# A nanobody against an Achromobacter cupin

The nanobody covers a mixed surface on a cupin type-2 domain-containing protein from an unclassified Achromobacter: an acidic helical stretch, the largely nonpolar loop and strand that follow it, and a charged segment near the N-terminus.

Target sequence: MDQKPLRIFNVNEILAGLPLADLSRGVEQEDDADAFPMQAAFGSGGLFIGGFVGLAPWENHPDTDELLYAVEGEVEITILTDAGAQTEMLRQGCVCIVPKGLWHRQHAHAPVRLMTISGPSLSSRGDDPRPVDSPQPVAPA

Starting nanobody: QVQLQESGGGLVQAGGSLRLSCAASGSTLGNQFVTWYRQAPGKQREWVATMLPGDIKEYASSVEGRFTLSRDNAKNTVYLQMNSLKPEDTAVYYCNLRTKFGQYWGQGTQVTVSS

Structure prediction before any mutation:
Amino acid sequence: MDQKPLRIFNVNEILAGLPLADLSRGVEQEDDADAFPMQAAFGSGGLFIGGFVGLAPWENHPDTDELLYAVEGEVEITILTDAGAQTEMLRQGCVCIVPKGLWHRQHAHAPVRLMTISGPSLSSRGDDPRPVDSPQPVAPA
Amino acid sequence: QVQLQESGGGLVQAGGSLRLSCAASGSTLGNQFVTWYRQAPGKQREWVATMLPGDIKEYASSVEGRFTLSRDNAKNTVYLQMNSLKPEDTAVYYCNLRTKFGQYWGQGTQVTVSS
Repeated sequence: MDQKPLRIFNVNEILAGLPLADLSRGVEQEDDADAFPMQAAFGSGGLFIGGFVGLAPWENHPDTDELLYAVEGEVEITILTDAGAQTEMLRQGCVCIVPKGLWHRQHAHAPVRLMTISGPSLSSRGDDPRPVDSPQPVAPA
Repeated sequence: QVQLQESGGGLVQAGGSLRLSCAASGSTLGNQFVTWYRQAPGKQREWVATMLPGDIKEYASSVEGRFTLSRDNAKNTVYLQMNSLKPEDTAVYYCNLRTKFGQYWGQGTQVTVSS
């Protein structure tokens, strides 16, 4: 069994050293990787610290919940349930937990800085990420 | 767009050495969580080594002491130096970059270690 040393992460120092991902032009796949890197393994997933503005892609973590903590700023969290979409504002200093298996998306109308923990994800940039019988994907917004 | 390209694989006799490269475009590897995995035919992909932000390096016990990670920021490349190679190291080696919004894989490079 491989043992790892104790590491302490200064979230504010990490955030200060990262660029802000600008997703304000909608669902873009370009060049946001430097802004929100994985910082460490955590269980089967990772610890992520970073920031963005705009509309992030839909995500679904089939094997883990996702913890999101708003360090600075605020972000709308939308989840897709059988009963429809639910949207809540995650305000500064607050934490939410998105249940595994639910498609969810983040929308920051102004810059937000987050710490998150989540496992591997499926991703979609369409309007509705859920599979359909038809092979046609939803066109980008 | 982030793209990863592995290189440096090949055929080598047991006890030999190879250096694998993972070169990136669309992202700067110098402060990224970069992982090497390997997959032998018919087996599950297994973790080999991880370069973490801050030049922290972690290795699977099966390769520790034989494999060494390094980075060349000018070439935007992470290296895996593989020494004292064994036939059980035979696999396709993949590099992987994980961020909040994406996971990126290279196409892999074949390493074959003959006895």

Numbering runs sequentially along each chain, without an antibody scheme. At the start, the binder's CDR1 hydrogen-bonds to target D34, CDR2 meets target K4 and R7, and CDR3 lies along target F36 to M38. All structures are computed, and each mutation's effect is inferred from those predictions rather than measured. Each trial mutates the best design so far, called the incumbent.

## 1. I56→R + R98→H

Binding with I56→R + R98→H is predicted to worsen. In the incumbent, binder I56 rests against target R7, while binder R98 lies on target M38 and pairs backbones with it. The mutant cannot be placed reliably, so contacts offer no explanation, and neither mutation can be singled out.

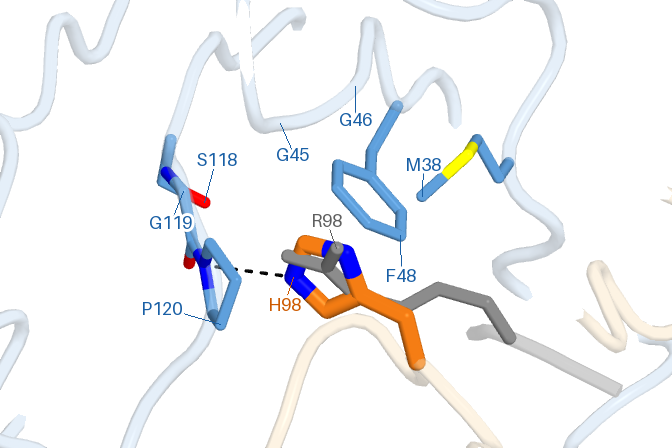
R98→H near target M38, G45 and F48, with the old side chain gray, the new one orange and target residues blue. The close-ups each come from a single predicted structure, whose polar contacts are dashed; the discussion ignores those that don't recur across predictions.

## 2. E58→W

Predicted binding after E58→W is weaker. Binder E58, in CDR2, forms a salt bridge with target K4. The mutant's placement is uncertain, but tryptophan cannot supply the negative charge, a likely reason for the decline.

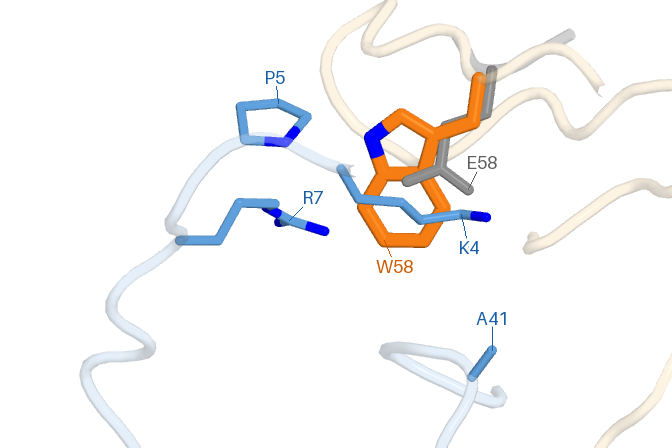
E58→W near target K4, P5 and R7.

## 3. F33→Y

The binder bearing F33→Y is predicted to outperform the incumbent. Either ring at this CDR1 position sits against target M38, Q39 and A40, and binder P53 now also meets target Q39. The added hydroxyl shows no hydrogen bond here, so the gain may reflect a closer local fit. Y33 is carried forward.

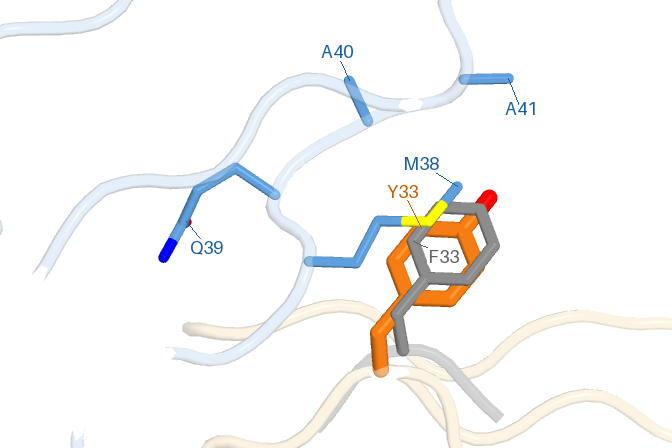
F33→Y beside target M38, Q39 and A40.

## 4. T28→N + Q103→E

Modelled binding with T28→N + Q103→E improves. Binder position 28 keeps its backbone hydrogen bond to target D34, and position 103, in CDR3, has no lasting contact before or after. The contacts leave the gain unexplained. Both mutations join the incumbent.

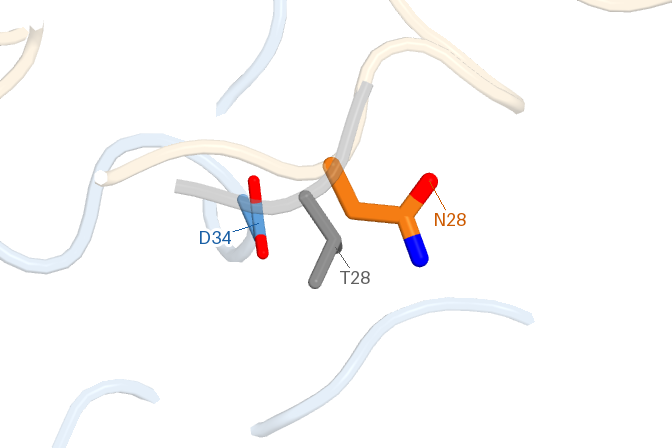
T28→N beside target D34.

## 5. S27→T + Y33→F

Binding after S27→T + Y33→F is expected to be weaker. Threonine preserves serine's hydrogen bond to target D34, while the restored phenylalanine keeps target M38 and A40 but loses Q39. Trial 3 suggests that the reversion is costly, though threonine may contribute too.

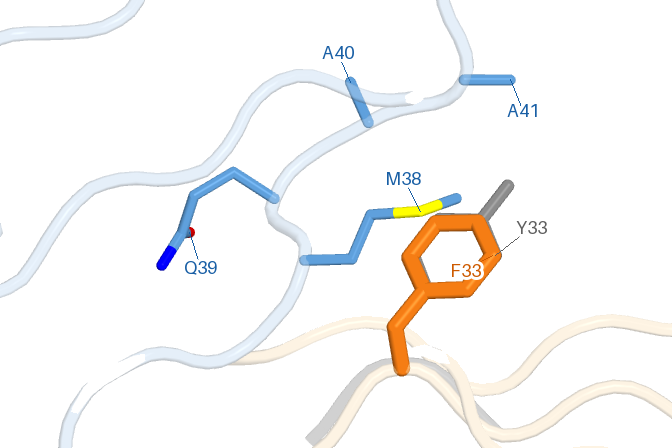
Y33→F beside target M38, Q39 and A40.

## 6. P53→R + R98→F

The binder bearing P53→R + R98→F falls far below the incumbent in predicted binding. Position 53, in CDR2, trades target Q39 for L18. Binder F98 nestles among target M38, G45, F48, G119 and P120 but lacks the backbone bond to M38. Elsewhere, binder Y33 gains a hydrogen bond to the target A41 backbone, and binder I56 leaves target R7. The broader aromatic packing does not make up for the pair's costs.

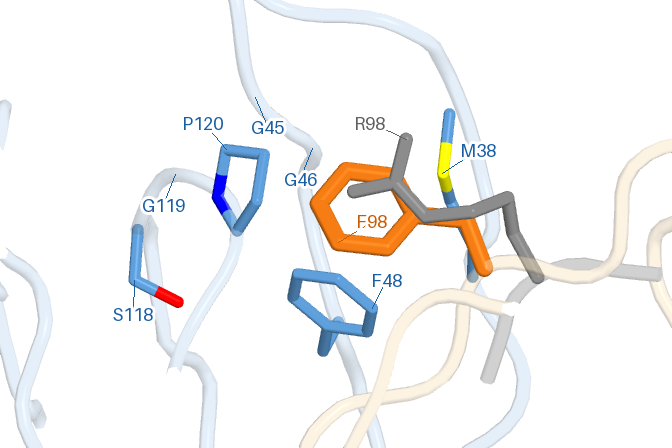
R98→F among target M38, G45, F48 and P120.

## 7. T99→G

Binding with T99→G worsens in the model. Binder T99, in CDR3, rests on target A33 and P37, whereas glycine only grazes that area. New contacts from binder L97 to target A33, and from binder F101 to target D32 and E59, do not compensate. Glycine may leave the loop too flexible.

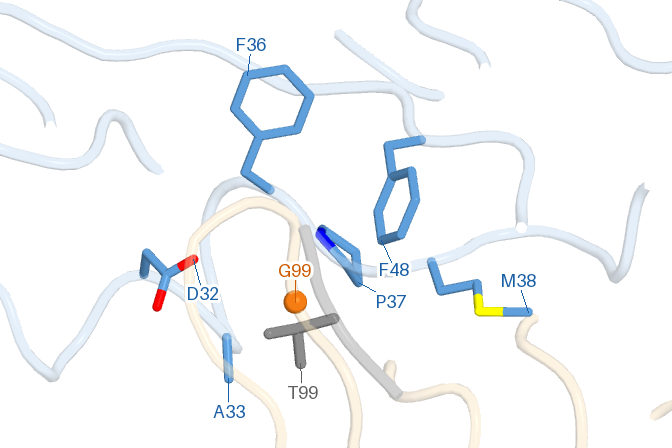
T99→G near target A33, F36 and P37.

## 8. R98→Y + T99→S

Computed binding after R98→Y + T99→S is weaker. Tyrosine keeps both the packing and the backbone bond with target M38 and adds target F48. Serine, a methyl group smaller than threonine, retains target A33 but loses P37. Either the lost charge or the smaller side chain could matter.

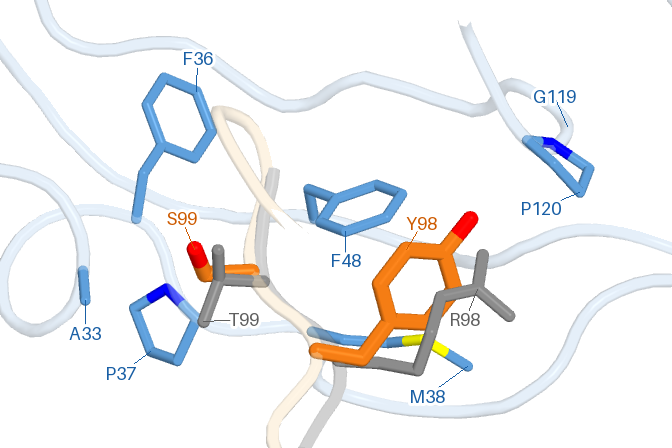
R98→Y + T99→S near target A33, P37, M38 and F48.

## 9. R98→F + T99→I

The binder bearing R98→F + T99→I is predicted to underperform the incumbent by a wide margin. Phenylalanine again spreads from target M38 toward F48 and P120 without the backbone bond, and isoleucine keeps only target A33. Binder S27 and Q32 also lose their hydrogen bonds to target D34. Both F98 designs fare very poorly, although each carries a second mutation.

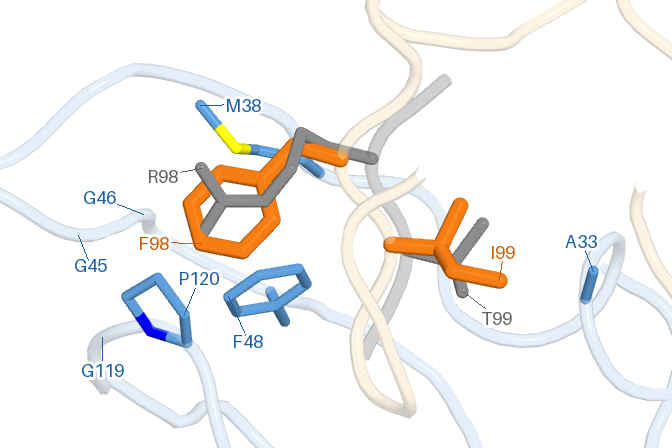
R98→F + T99→I near target A33, M38, F48 and P120.

## 10. F101→I + Y104→L

Predicted binding with F101→I + Y104→L worsens. In the incumbent's CDR3, F101 lies against target F36 and Y104 hydrogen-bonds to target D31. Isoleucine merely brushes target P120 and S121, and leucine finds no stable partner. The binder shifts, gaining contacts with target K4 and R7 while CDR1 loses hydrogen bonds to target D34. One or both rings may help seat CDR3.

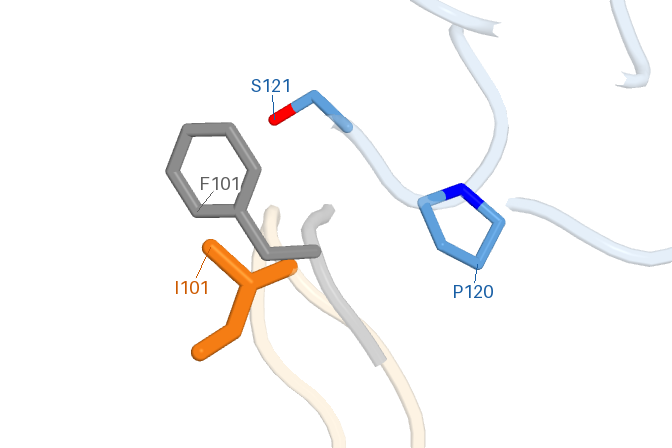
F101→I near target P120 and S121, with the old binder laid onto the new pose.

## 11. K57→P + R98→M

Binding after K57→P + R98→M is modelled as weaker. Binder position 57 makes no persistent contact in either form. Methionine lies against target M38 and F48 without the backbone bond, and binder I56 loses target R7, perhaps because the neighbouring proline constrains CDR2.

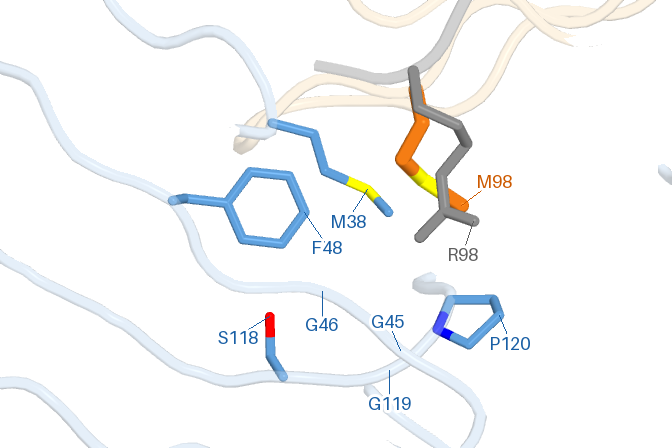
R98→M near target M38, G45 and F48.

## 12. R98→M

The binder bearing R98→M alone is predicted to underperform the incumbent. Methionine again meets target M38 and F48 and gives up the backbone bond. This isolates a cost at position 98: arginine's charged, hydrogen-bonding tip probably suits the site in a way that nonpolar packing does not replace.

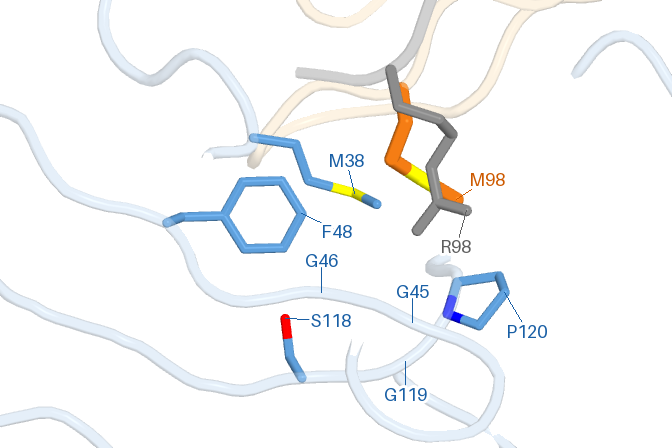
R98→M among target M38, F48, G119 and P120.

## 13. T99→Q

Binding with T99→Q is predicted to hold roughly steady. Glutamine exchanges packing on target A33 and P37 for glancing contacts around target A35 to M38 and F48, and binder S27 and N28 lose their bonds to target D34. The contacts do not explain why these losses are tolerated. The incumbent keeps T99.

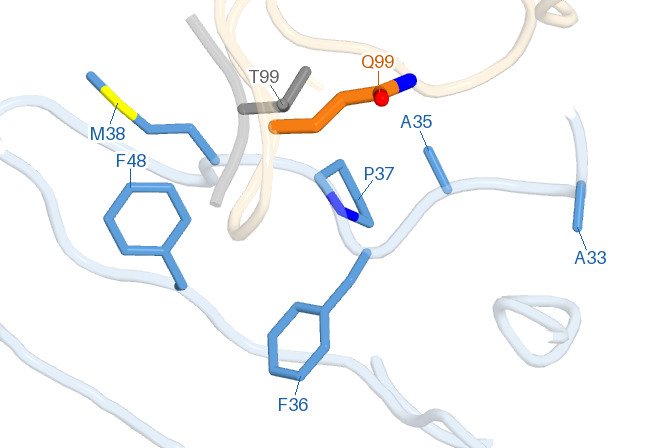
T99→Q near target A33, F36, P37 and M38.

## 14. P53→G

Predicted binding after P53→G is far weaker. Binder P53 sits against target Q39, while glycine makes no sustained contact. Proline restricts the backbone and glycine frees it, so the large drop may reflect a looser CDR2 as well as lost packing.

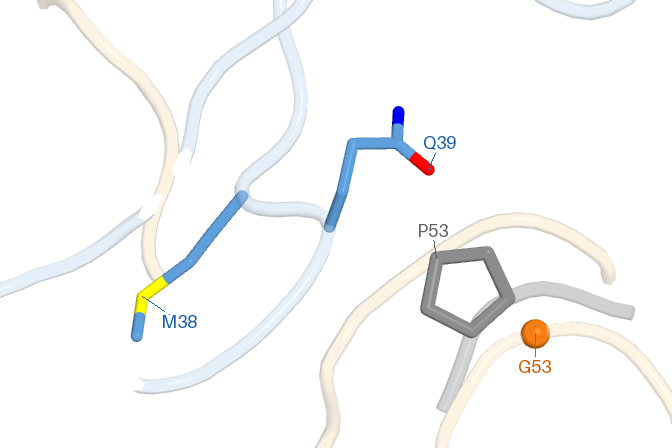
P53→G beside target M38 and Q39.

## 15. S27→Q + I56→F

The binder bearing S27→Q + I56→F outperforms the incumbent in the prediction. The longer glutamine keeps the hydrogen bond to target D34 and also reaches target E30. Phenylalanine stays on target R7, where a ring could favor a cation–π interaction.

The pose shifts: binder Y33 hydrogen-bonds to target K4, binder W47 packs against that lysine, and binder P53 reaches target P37. Backbone bonds from binder N28, R98 and K100 to target D34, M38 and F36, respectively, disappear. Neither mutation can be credited alone, and both are carried forward.

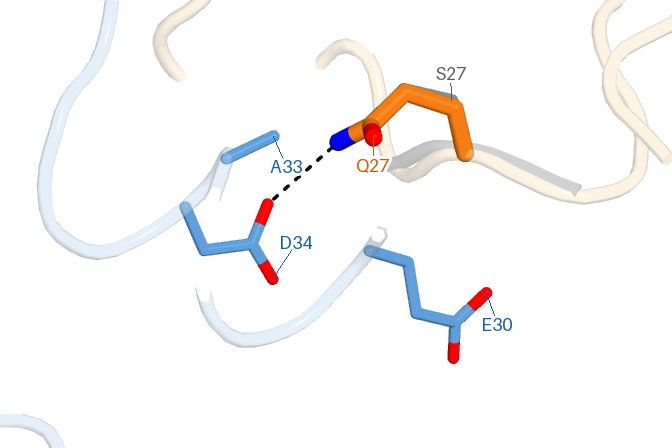
S27→Q near target E30, A33 and D34, with the old binder laid onto the new pose.

## 16. L52→I + E58→R

Computed binding with L52→I + E58→R worsens sharply. Binder position 52 only skims target R7 and Q39 either way. Arginine at 58 loses the salt bridge to target K4 and settles on target Q3. The binder shifts, gaining contacts with target A33 and Q3, but its Y33 loses target K4 and Q39 and its W47 loses target D2. Charge reversal is the likelier cause, consistent with trial 2.

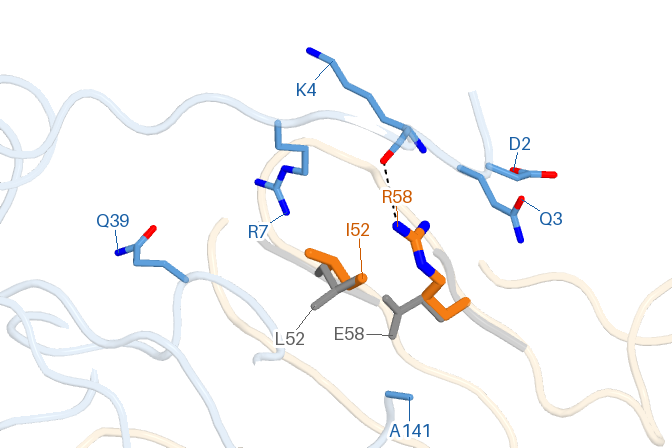
L52→I + E58→R near target Q3, K4, R7 and Q39, with the old binder laid onto the new pose.

## The final design

The best design comes from trial 15 and carries S27→Q + T28→N + F33→Y + I56→F + Q103→E. Its interface is confidently modelled, and its predicted binding is far better than the starting nanobody's.

Final nanobody: QVQLQESGGGLVQAGGSLRLSCAASGQNLGNQYVTWYRQAPGKQREWVATMLPGDFKEYASSVEGRFTLSRDNAKNTVYLQMNSLKPEDTAVYYCNLRTKFGEYWGQGTQVTVSS

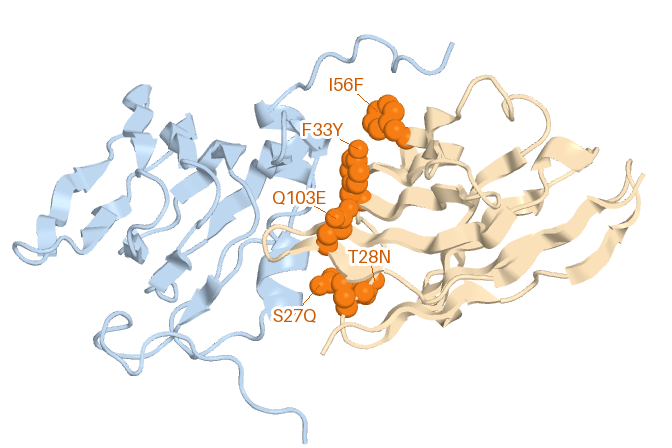
The final complex, with the target pale blue, the binder pale orange and side chains that differ from the start as orange spheres.

## What this target wants

Near the target's N-terminus, the predictions favor an acidic residue at binder position 58, facing target K4. Phenylalanine at 56 appears to suit target R7, though it is tested only together with Q27. Over target P37 to A40, the favored binder residues are a tyrosine at 33 and a rigid proline at 53.

Along the acidic helix, the best design uses the polar amides of Q27 and Q32 to hydrogen-bond with target D34. Its K100, never varied, forms salt bridges with target D32 and E59, and its aromatic F101 lies against the helix. Arginine is favored at binder position 98, where it ends up resting on target M38 and hydrogen-bonding to the target G45 backbone. Position 99 accepts threonine or glutamine.

The predictions disfavor glycine at binder positions 53 and 99, loss of the negative charge at 58, and replacing the rings at 101 and 104 together with aliphatic side chains. Every design with a nonpolar or aromatic replacement for R98 is predicted to bind less well, even when that residue touches more of the target.